User: The target is a type I restriction endonuclease from Sporomusa ovata.

Target sequence: MPNFISEEDIEQAAIKKLVQENDYDFLNCMTAEPETLPDGSGRDNKKQVILPTVLFNSLCDINPNLPVEVIRKVADELMKTPASAVIMQENYRNYNKLRNGILVEYEKNGRKTPDRLKVIDFERPTQNRFTVVSQLWIKGEVHWRRPDLIIYINGLPGARIKIVQIKYGKFPINCYNN

Starting minibinder sequence: MDFSKAIIKLLDANNNPELSDDDLDEIAKAFKKLFSDDTGVDEIKVTDDKNSITIVFIKKPDGGDDTIKIYVDFLL

Co-folded model of the target and the binder:
């Protein structure tokens, strides 16, 4: 009897735990062809990595004192971030903005009022909206990518997870030589 | 530590203070809890490099000879 657990089984079990035990939302964005839209993500094109509806709604939830039009403007600006910039070293610079909030300005009683828009709540992790997304096709500069799972925070791509099972059945045990 | 807290803590590690060994142990437990029931994983190894943290789960052979590796790249 084969005692086999597939990569898909591990992935599905993780999704189940995230949804059932951690209160995650779940999106399955599987499509037969990489370029196919809609895929459930709400994106307008495959070069986008941000979930637009989730982002806007999440920002409204964590910034209830800011005007909705200010939140819309910031969400639209964040949506301009390309997939390659998010995945590569631009994350470091964007992290400082996301950690400390994004400086905004709006009119209140005829005066310009400065404020900061919170994007991720690092102090109270449960205030953020977590979404696990499976099978999402992303078009980079040259190549397509489809991570097994992406964990989104407030509609921003926080982490990507790849599960690889390596079979050693063709090698003697001493091939596990540390 | 729940998995959401672990993810936030890992993202926050781009601050100047580095994660303590105790923090890394708690994070490894959160990932192990997420994957352990279906994998039989006995060992978790966390490695850090320039743009990612790689978490490797090692499944000891107990009738099979599989190694399961789970890679986690942080994107923010």
């Amino acid at each position: 009897m084969p005692n086999f657990i597939s990569e898909e089984d591990i992935e599905q079990a993780a999704i189940k735990k995230l949804v059932q035990e951690n209160d995650y939302d779940f999106l399955n964005c599987m499509t037969a062809e990489p370029e196919t839209l809609p895929d459930g993500s709400g994106r307008d094109n495959k070069k986008q990595v941000i979930l637009p509806t989730v982002l806007f709604n999440s920002l409204c939830d964590i910034n209830p004192n800011l005007p909705v039009e200010v939140i819309r403007k910031v969400a639209d600006e964040l949506m301009k971030t390309p997939a390659s910039a998010v995945i590569m070293q631009e994350n470091y610079r964007n992290y400082n903005k996301l950690r400390n909030g994004i400086l905004v300005e709006y009119e209140k009683n005829g005066r310009k009022t400065p404020d900061r828009l919170k994007v991720i709540d690092f102090e109270r992790p449960t205030q953020n909206r977590f979404t696990v997304v499976s099978q999402l096709w992303i078009k980079g500069e040259v190549h397509w990518r489809r991570p097994d799972l992406i964990i989104y925070i407030n509609g921003l791509p926080g982490a990507r997870i790849k599960i690889v099972q390596i079979k050693y059945g063709k090698f003697p045990i001493n091939c596990y030589n540390n | 530590m729940d998995f959401s807290k672990a993810i936030i803590k890992l993202l926050d590690a781009n601050n100047n203070p580095e994660l303590s060994d105790d923090d890394l142990d708690e994070i490894a437990k959160a990932f192990k809890k997420l994957f352990s029931d279906d994998t039989g994983v006995d060992e978790i190894k966390v490695t850090d490099d320039k743009n990612s943290i790689t978490i490797v789960f090692i499944k000891k052979p107990d009738g099979g000879d599989d190694t399961i590796k789970i890679y986690v790249d942080f994107l923010l």

All structures and binding effects here are computed, and none has been tested by experiment.

The first trial is Lys69Ile, in the binder's third strand. Lys69 makes a backbone hydrogen bond with target Val164 and rests against Ile166. What happens?

Model: Predicted binding is essentially unchanged, so the edit is not kept. Ile69 makes the same contacts, probably because strand pairing uses the backbone and either side chain offers carbon atoms to Ile166. Nearby, binder Pro61 meets target Tyr168, while binder Asp65 loses its backbone bond there.

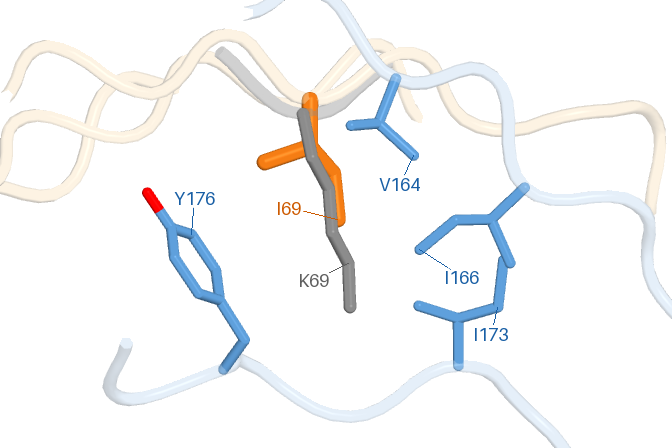
Lys69Ile near target Val164 and Ile166, with the old side chain gray, the new one orange and target residues blue. The close-ups each come from a single predicted structure, whose polar contacts are dashed; the text follows the consensus of the predictions, so the two can differ.

User: What about Ile8Leu, in the first helix? Ile8 sits against target Phe122, Pro125, Phe130 and Ile153.

Model: It ranks about level with the starting design, which stays. Leu8 loses Ile153 but holds the rest, and binder Leu11 gains contact with target Gly158. This nonpolar patch seems to accept either shape.

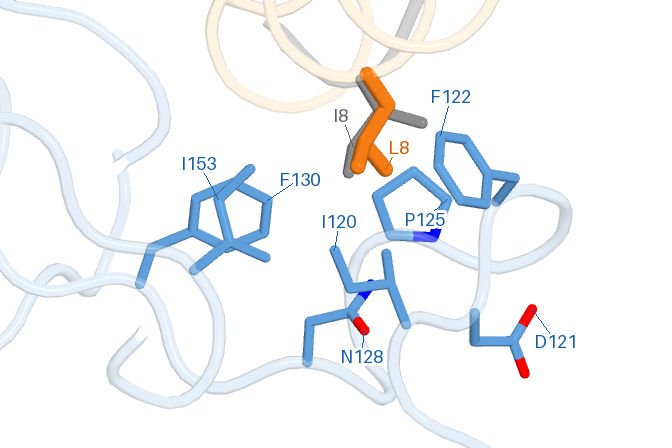
Ile8Leu among target Phe122, Pro125, Phe130 and Ile153.

User: Next is Asp65Glu, in the third strand. Asp65 lies against target Tyr168 and bonds to its backbone.

Model: The ranking hardly moves, and the edit is dropped. Glu65 keeps the backbone bond but not the packing. Binder Lys59 gains contact with target Phe4, while binder Asp66 loses a hydrogen bond to target Gln165. These small changes may offset each other.

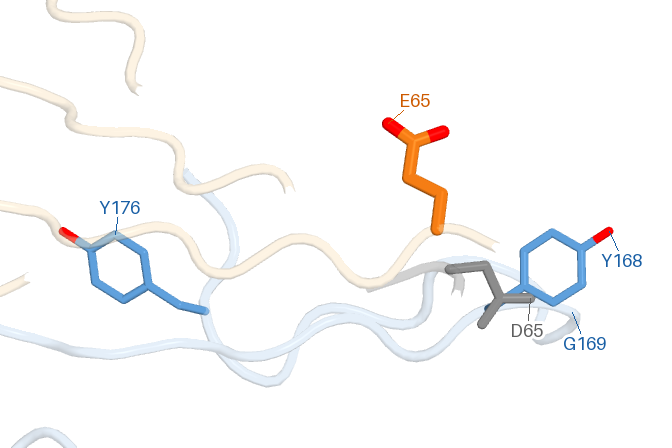
Asp65Glu beside target Tyr168.

User: How does Asp12Glu fare with Asp38Gly, Ile70Thr and Asp73Glu? In the first helix, Asp12 hydrogen-bonds to target Tyr95, touches Phe122 and forms a salt bridge with Arg99. Loop residue Asp38 grazes target Ala13. In the third strand, Ile70 contacts target Ile163, and Asp73 has a backbone bond and salt bridge with Arg160.

Model: The combination ranks worse and is discarded. The binder shifts, and Glu12 retains only Phe122. Gly38 has no lasting contact, while Thr70 and Glu73 merely brush the target. Losing the salt bridges and loosening the strand could explain the decline, but no single edit can be blamed.

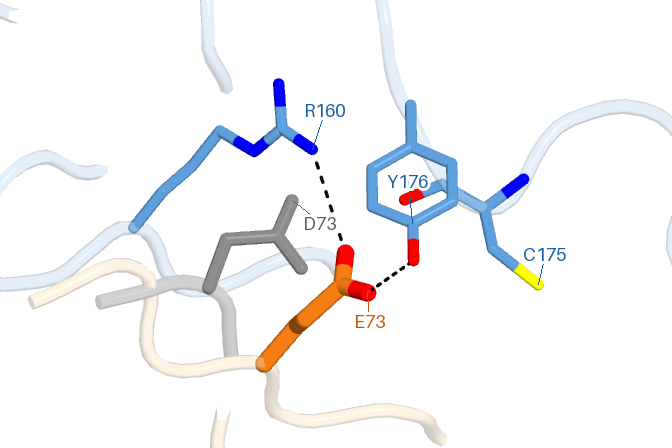
Asp73Glu near target Arg160.

User: And Asp37Met? This loop aspartate leans on target Lys17 and forms a salt bridge with it.

Model: It scores about the same as the starting design and is not kept. Met37 has no persistent target contact, so the salt bridge appears dispensable, as charge pairs exposed to water often are.

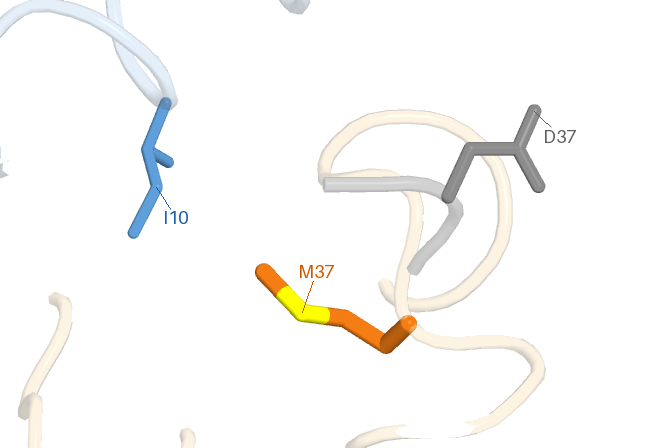
Asp37Met near target Ile10, with the old binder laid onto the new pose.

User: Now take Phe3Asp, Ile7Asn, Lys69Trp and Leu75Phe. In the first helix, Phe3 contacts target Leu18 and Ile151, and Ile7 skims Phe130, Ile153 and Ala159. Lys69 pairs with target Val164. Leu75, just past the third strand, lies along target Pro157 to Arg160 and bonds to the Gly158 backbone.

Model: Predicted binding is greatly reduced, and the set is rejected. No reliable bound arrangement emerges, so there are no new contacts to read. Polar groups facing a nonpolar surface may be costly, as may the bulky rings, but their effects cannot be separated.

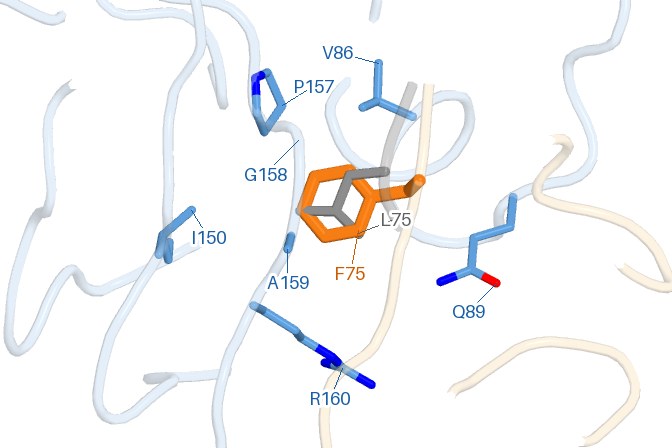
Leu75Phe near target Pro157, Gly158, Ala159 and Arg160.

User: What if Ile8Leu and Asp65Glu return alongside Leu34Ile and Tyr71Glu? Leu34, in the second helix, contacts target Ala14 and Leu18. Tyr71, in the third strand, rests on target Val164 and bonds to the Lys162 backbone.

Model: This ranks better and becomes the best design so far, with all four edits carried forward. Leu8 and Glu65 make the contacts they made alone, and Ile34 matches the old leucine's. Glu71 keeps its backbone bond and now lies against Lys162, whose positive charge may suit it. Binder Lys69 loses contact with target Ile166. Since Ile8Leu and Asp65Glu are neutral singly, the gain may come from the other edits or from the combination.

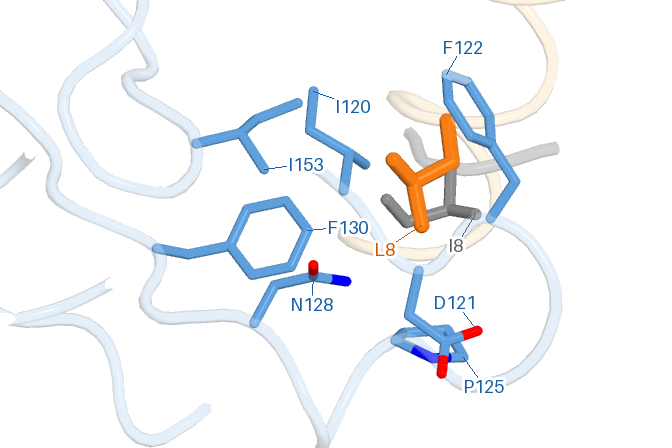
Ile8Leu beside target Phe122, Pro125 and Phe130.

User: From there, consider Ser4Trp, Glu65Ile, Ile70Trp and Leu75Ile. Ser4, in the first helix, hydrogen-bonds to target Tyr24 and touches Phe130. Glu65 pairs with target Tyr168, Ile70 contacts Ile163, and Leu75 touches Pro157 and Arg160 while bonding to Gly158.

Model: The result scores far below the best design so far and is dropped. Its placement on the target is too uncertain to assign contacts. Tryptophan may be too large where serine or isoleucine fits, though any of these edits could contribute.

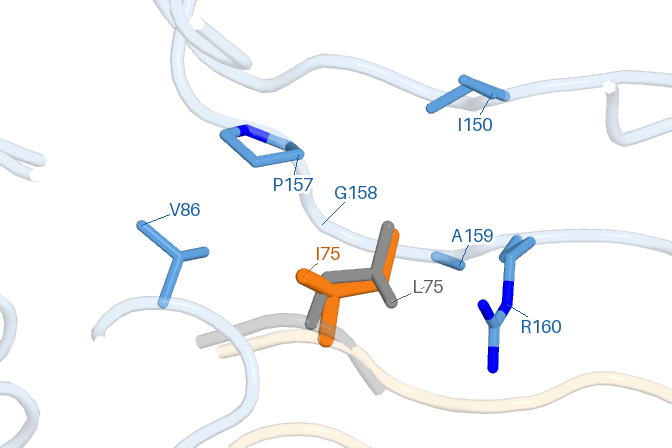
Leu75Ile near target Pro157, Gly158 and Arg160.

User: What does Asp73Glu do alone? Asp73 meets target Arg160 through packing, a backbone bond and a salt bridge.

Model: Predicted binding is improved, and Glu73 joins the best design so far. The contacts are of the same kinds, so they do not explain the gain, though the longer side chain may reach the arginine more comfortably. This edit was also in an earlier set that ranked worse, which shows how little a group's result says about each member.

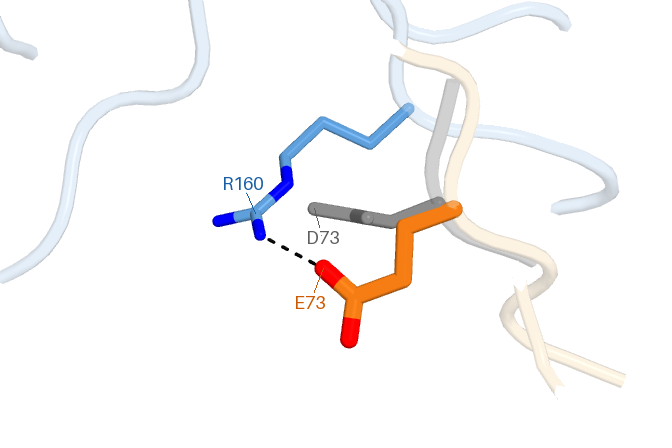
Asp73Glu beside target Arg160.

User: How about Asp2Ile? Asp2, just before the first helix, only grazes target Asn22.

Model: It ranks worse, so Asp2 stays. Ile2 and binder Phe3 gain hydrogen bonds to target Asn22 through backbone atoms, but binder Glu65 loses its bond with target Tyr168. That loss may matter, or aspartate may better stabilize the start of the helix. Added contacts need not improve a prediction.

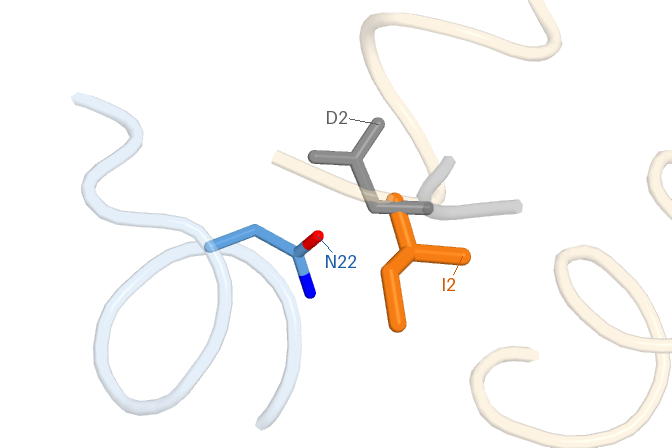
Asp2Ile beside target Asn22.

User: Then there is Phe74Leu, at the end of the third strand. Phe74 has only faint contact with target Gly158 and Ala159.

Model: This scores above the best design so far and replaces it. Leu74 touches the same residues just as lightly, while binder Leu75 loses contact with target Arg160 and binder Leu76 with target Leu156. The contacts offer no explanation for the gain.

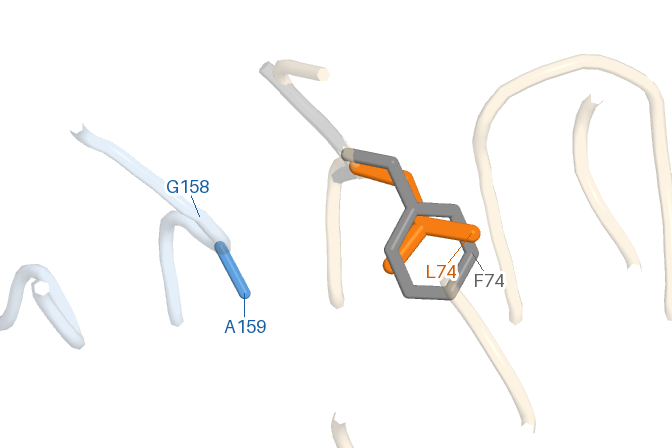
Phe74Leu near target Gly158 and Ala159.

User: What comes of Phe3Leu, Asn51Pro, Glu65Lys and Thr67Ile together? Phe3 contacts target Leu18 and Ile151, and loop residue Asn51 brushes target Asn91. Glu65 and Thr67 bond to the backbone of target Tyr168 and Ile166, respectively.

Model: Predicted binding is about the same, and none is kept. Leu3 holds Leu18 but loses Ile151, which binder Ile7 picks up. Pro51 meets target Gln89. Lys65 and Ile67 preserve their backbone bonds and both touch Tyr168. This end of the strand seems tolerant even of a charge reversal, although gains and losses could be cancelling.

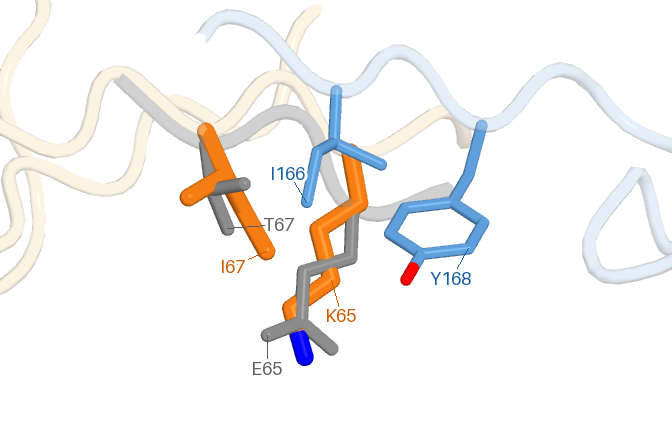
Thr67Ile and Glu65Lys beside target Ile166 and Tyr168.

User: Another trial combines Lys5Arg, Phe31Ala, Asp66Leu and Glu73Arg. Lys5, in the first helix, touches target Pro125 and bonds to the Phe122 backbone. Phe31, in the second, skims target Ile161. Asp66 rests on target Lys167, and Glu73 pairs with Arg160.

Model: These edits rank worse and are set aside. The binder moves and its strand slips along the target's: Glu65 now pairs with target Ile166, Thr67 with Val164 and Arg73 with Gly158. Arg5 bonds to the backbone of target Glu123, Leu66 meets Ile10 and Gln165, and Ala31 loses steady contact. Repulsion between Arg73 and target Arg160 could drive the slip, but that edit is not tested alone.

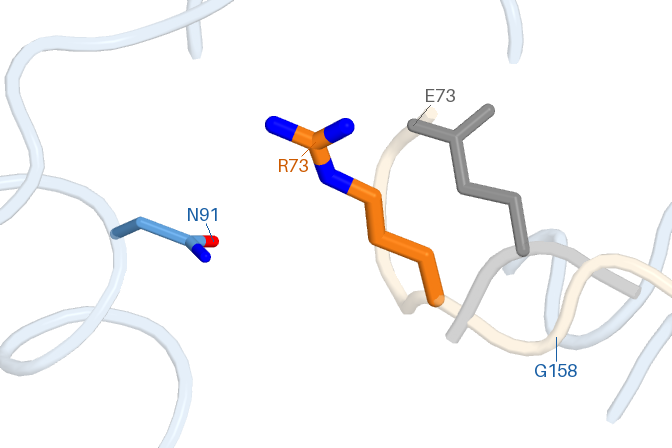
Glu73Arg near target Asn91 and Gly158, with the old binder laid onto the new pose.

User: What about Leu76Ala? The binder's terminal leucine sits against target Leu98, Pro157 and Gly158.

Model: Predicted binding is reduced, so Leu76 remains. Ala76 only brushes those residues and Tyr95. Its methyl group is probably too short to cover this nonpolar patch.

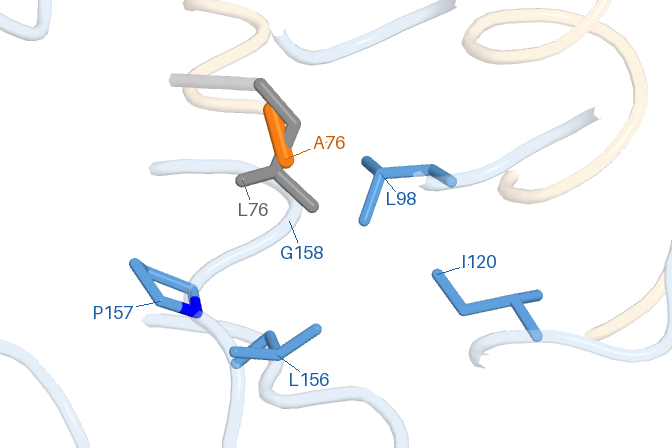
Leu76Ala near target Leu98, Pro157 and Gly158.

User: And Phe3Tyr, where the phenylalanine ring lies against target Leu18 and Ile151?

Model: It ranks far worse and is rejected. Tyr3 keeps those contacts and adds target Tyr24, while binder Asp66 and Lys69 lose packing against target Lys167 and Val164. The added hydroxyl shows no hydrogen bond, so burying it in a nonpolar site is a plausible cost.

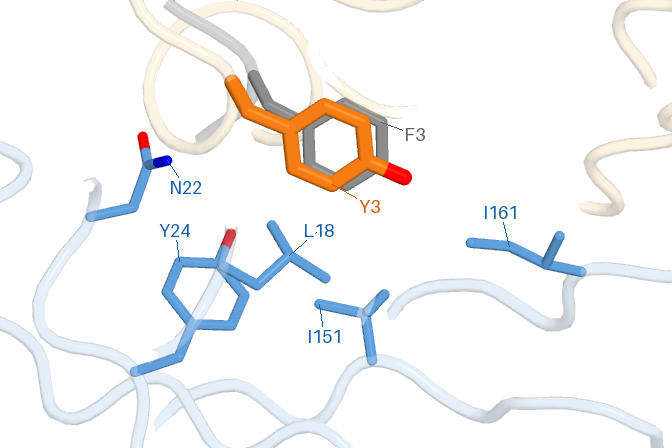
Phe3Tyr among target Leu18, Tyr24 and Ile151.

User: Which design is best overall, and what does this target want from a binder?

Model: The best carries Ile8Leu, Leu34Ile, Asp65Glu, Tyr71Glu, Asp73Glu and Phe74Leu. It ranks far better than the start, and its interface is predicted with confidence.

Final sequence: MDFSKAILKLLDANNNPELSDDDLDEIAKAFKKIFSDDTGVDEIKVTDDKNSITIVFIKKPDGGEDTIKIEVELLL

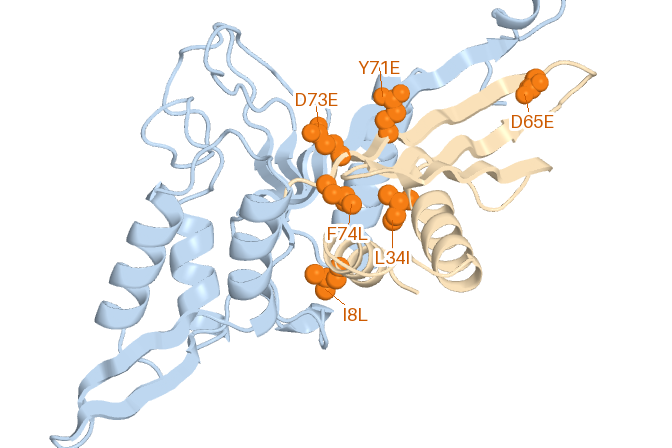
The final complex, with the target pale blue, the binder pale orange and side chains that differ from the start as orange spheres.

The predictions favor a binder strand whose alternate residues, from 65 to 75, pair with the target backbone from Tyr168 to Gly158. Side chains at binder positions 65 to 69 seem fairly adaptable. Glutamate is preferred to aspartate at 73, facing target Arg160, and leucine to phenylalanine at 74. Glu71, opposite target Lys162, is supported only as part of a group.

Around the strand, the predictions favor nonpolar binder side chains: Phe3 on target Leu18 and Ile151, leucine or isoleucine at 8 on Phe122 and Phe130, Ile34 and Phe35 on Ala14, Ile70 on Ile163, and Leu75 and Leu76 around Pro157. The best design also retains binder Ser4 against target Tyr24, and binder Asp12 against target Tyr95 and Arg99.

The clearest edits to avoid are tyrosine at 3, alanine at 76 and isoleucine at 2. With less certainty, since they appear only in groups, the predictions also disfavor aspartate at 3, tryptophan at 4 or 70, and arginine at 73.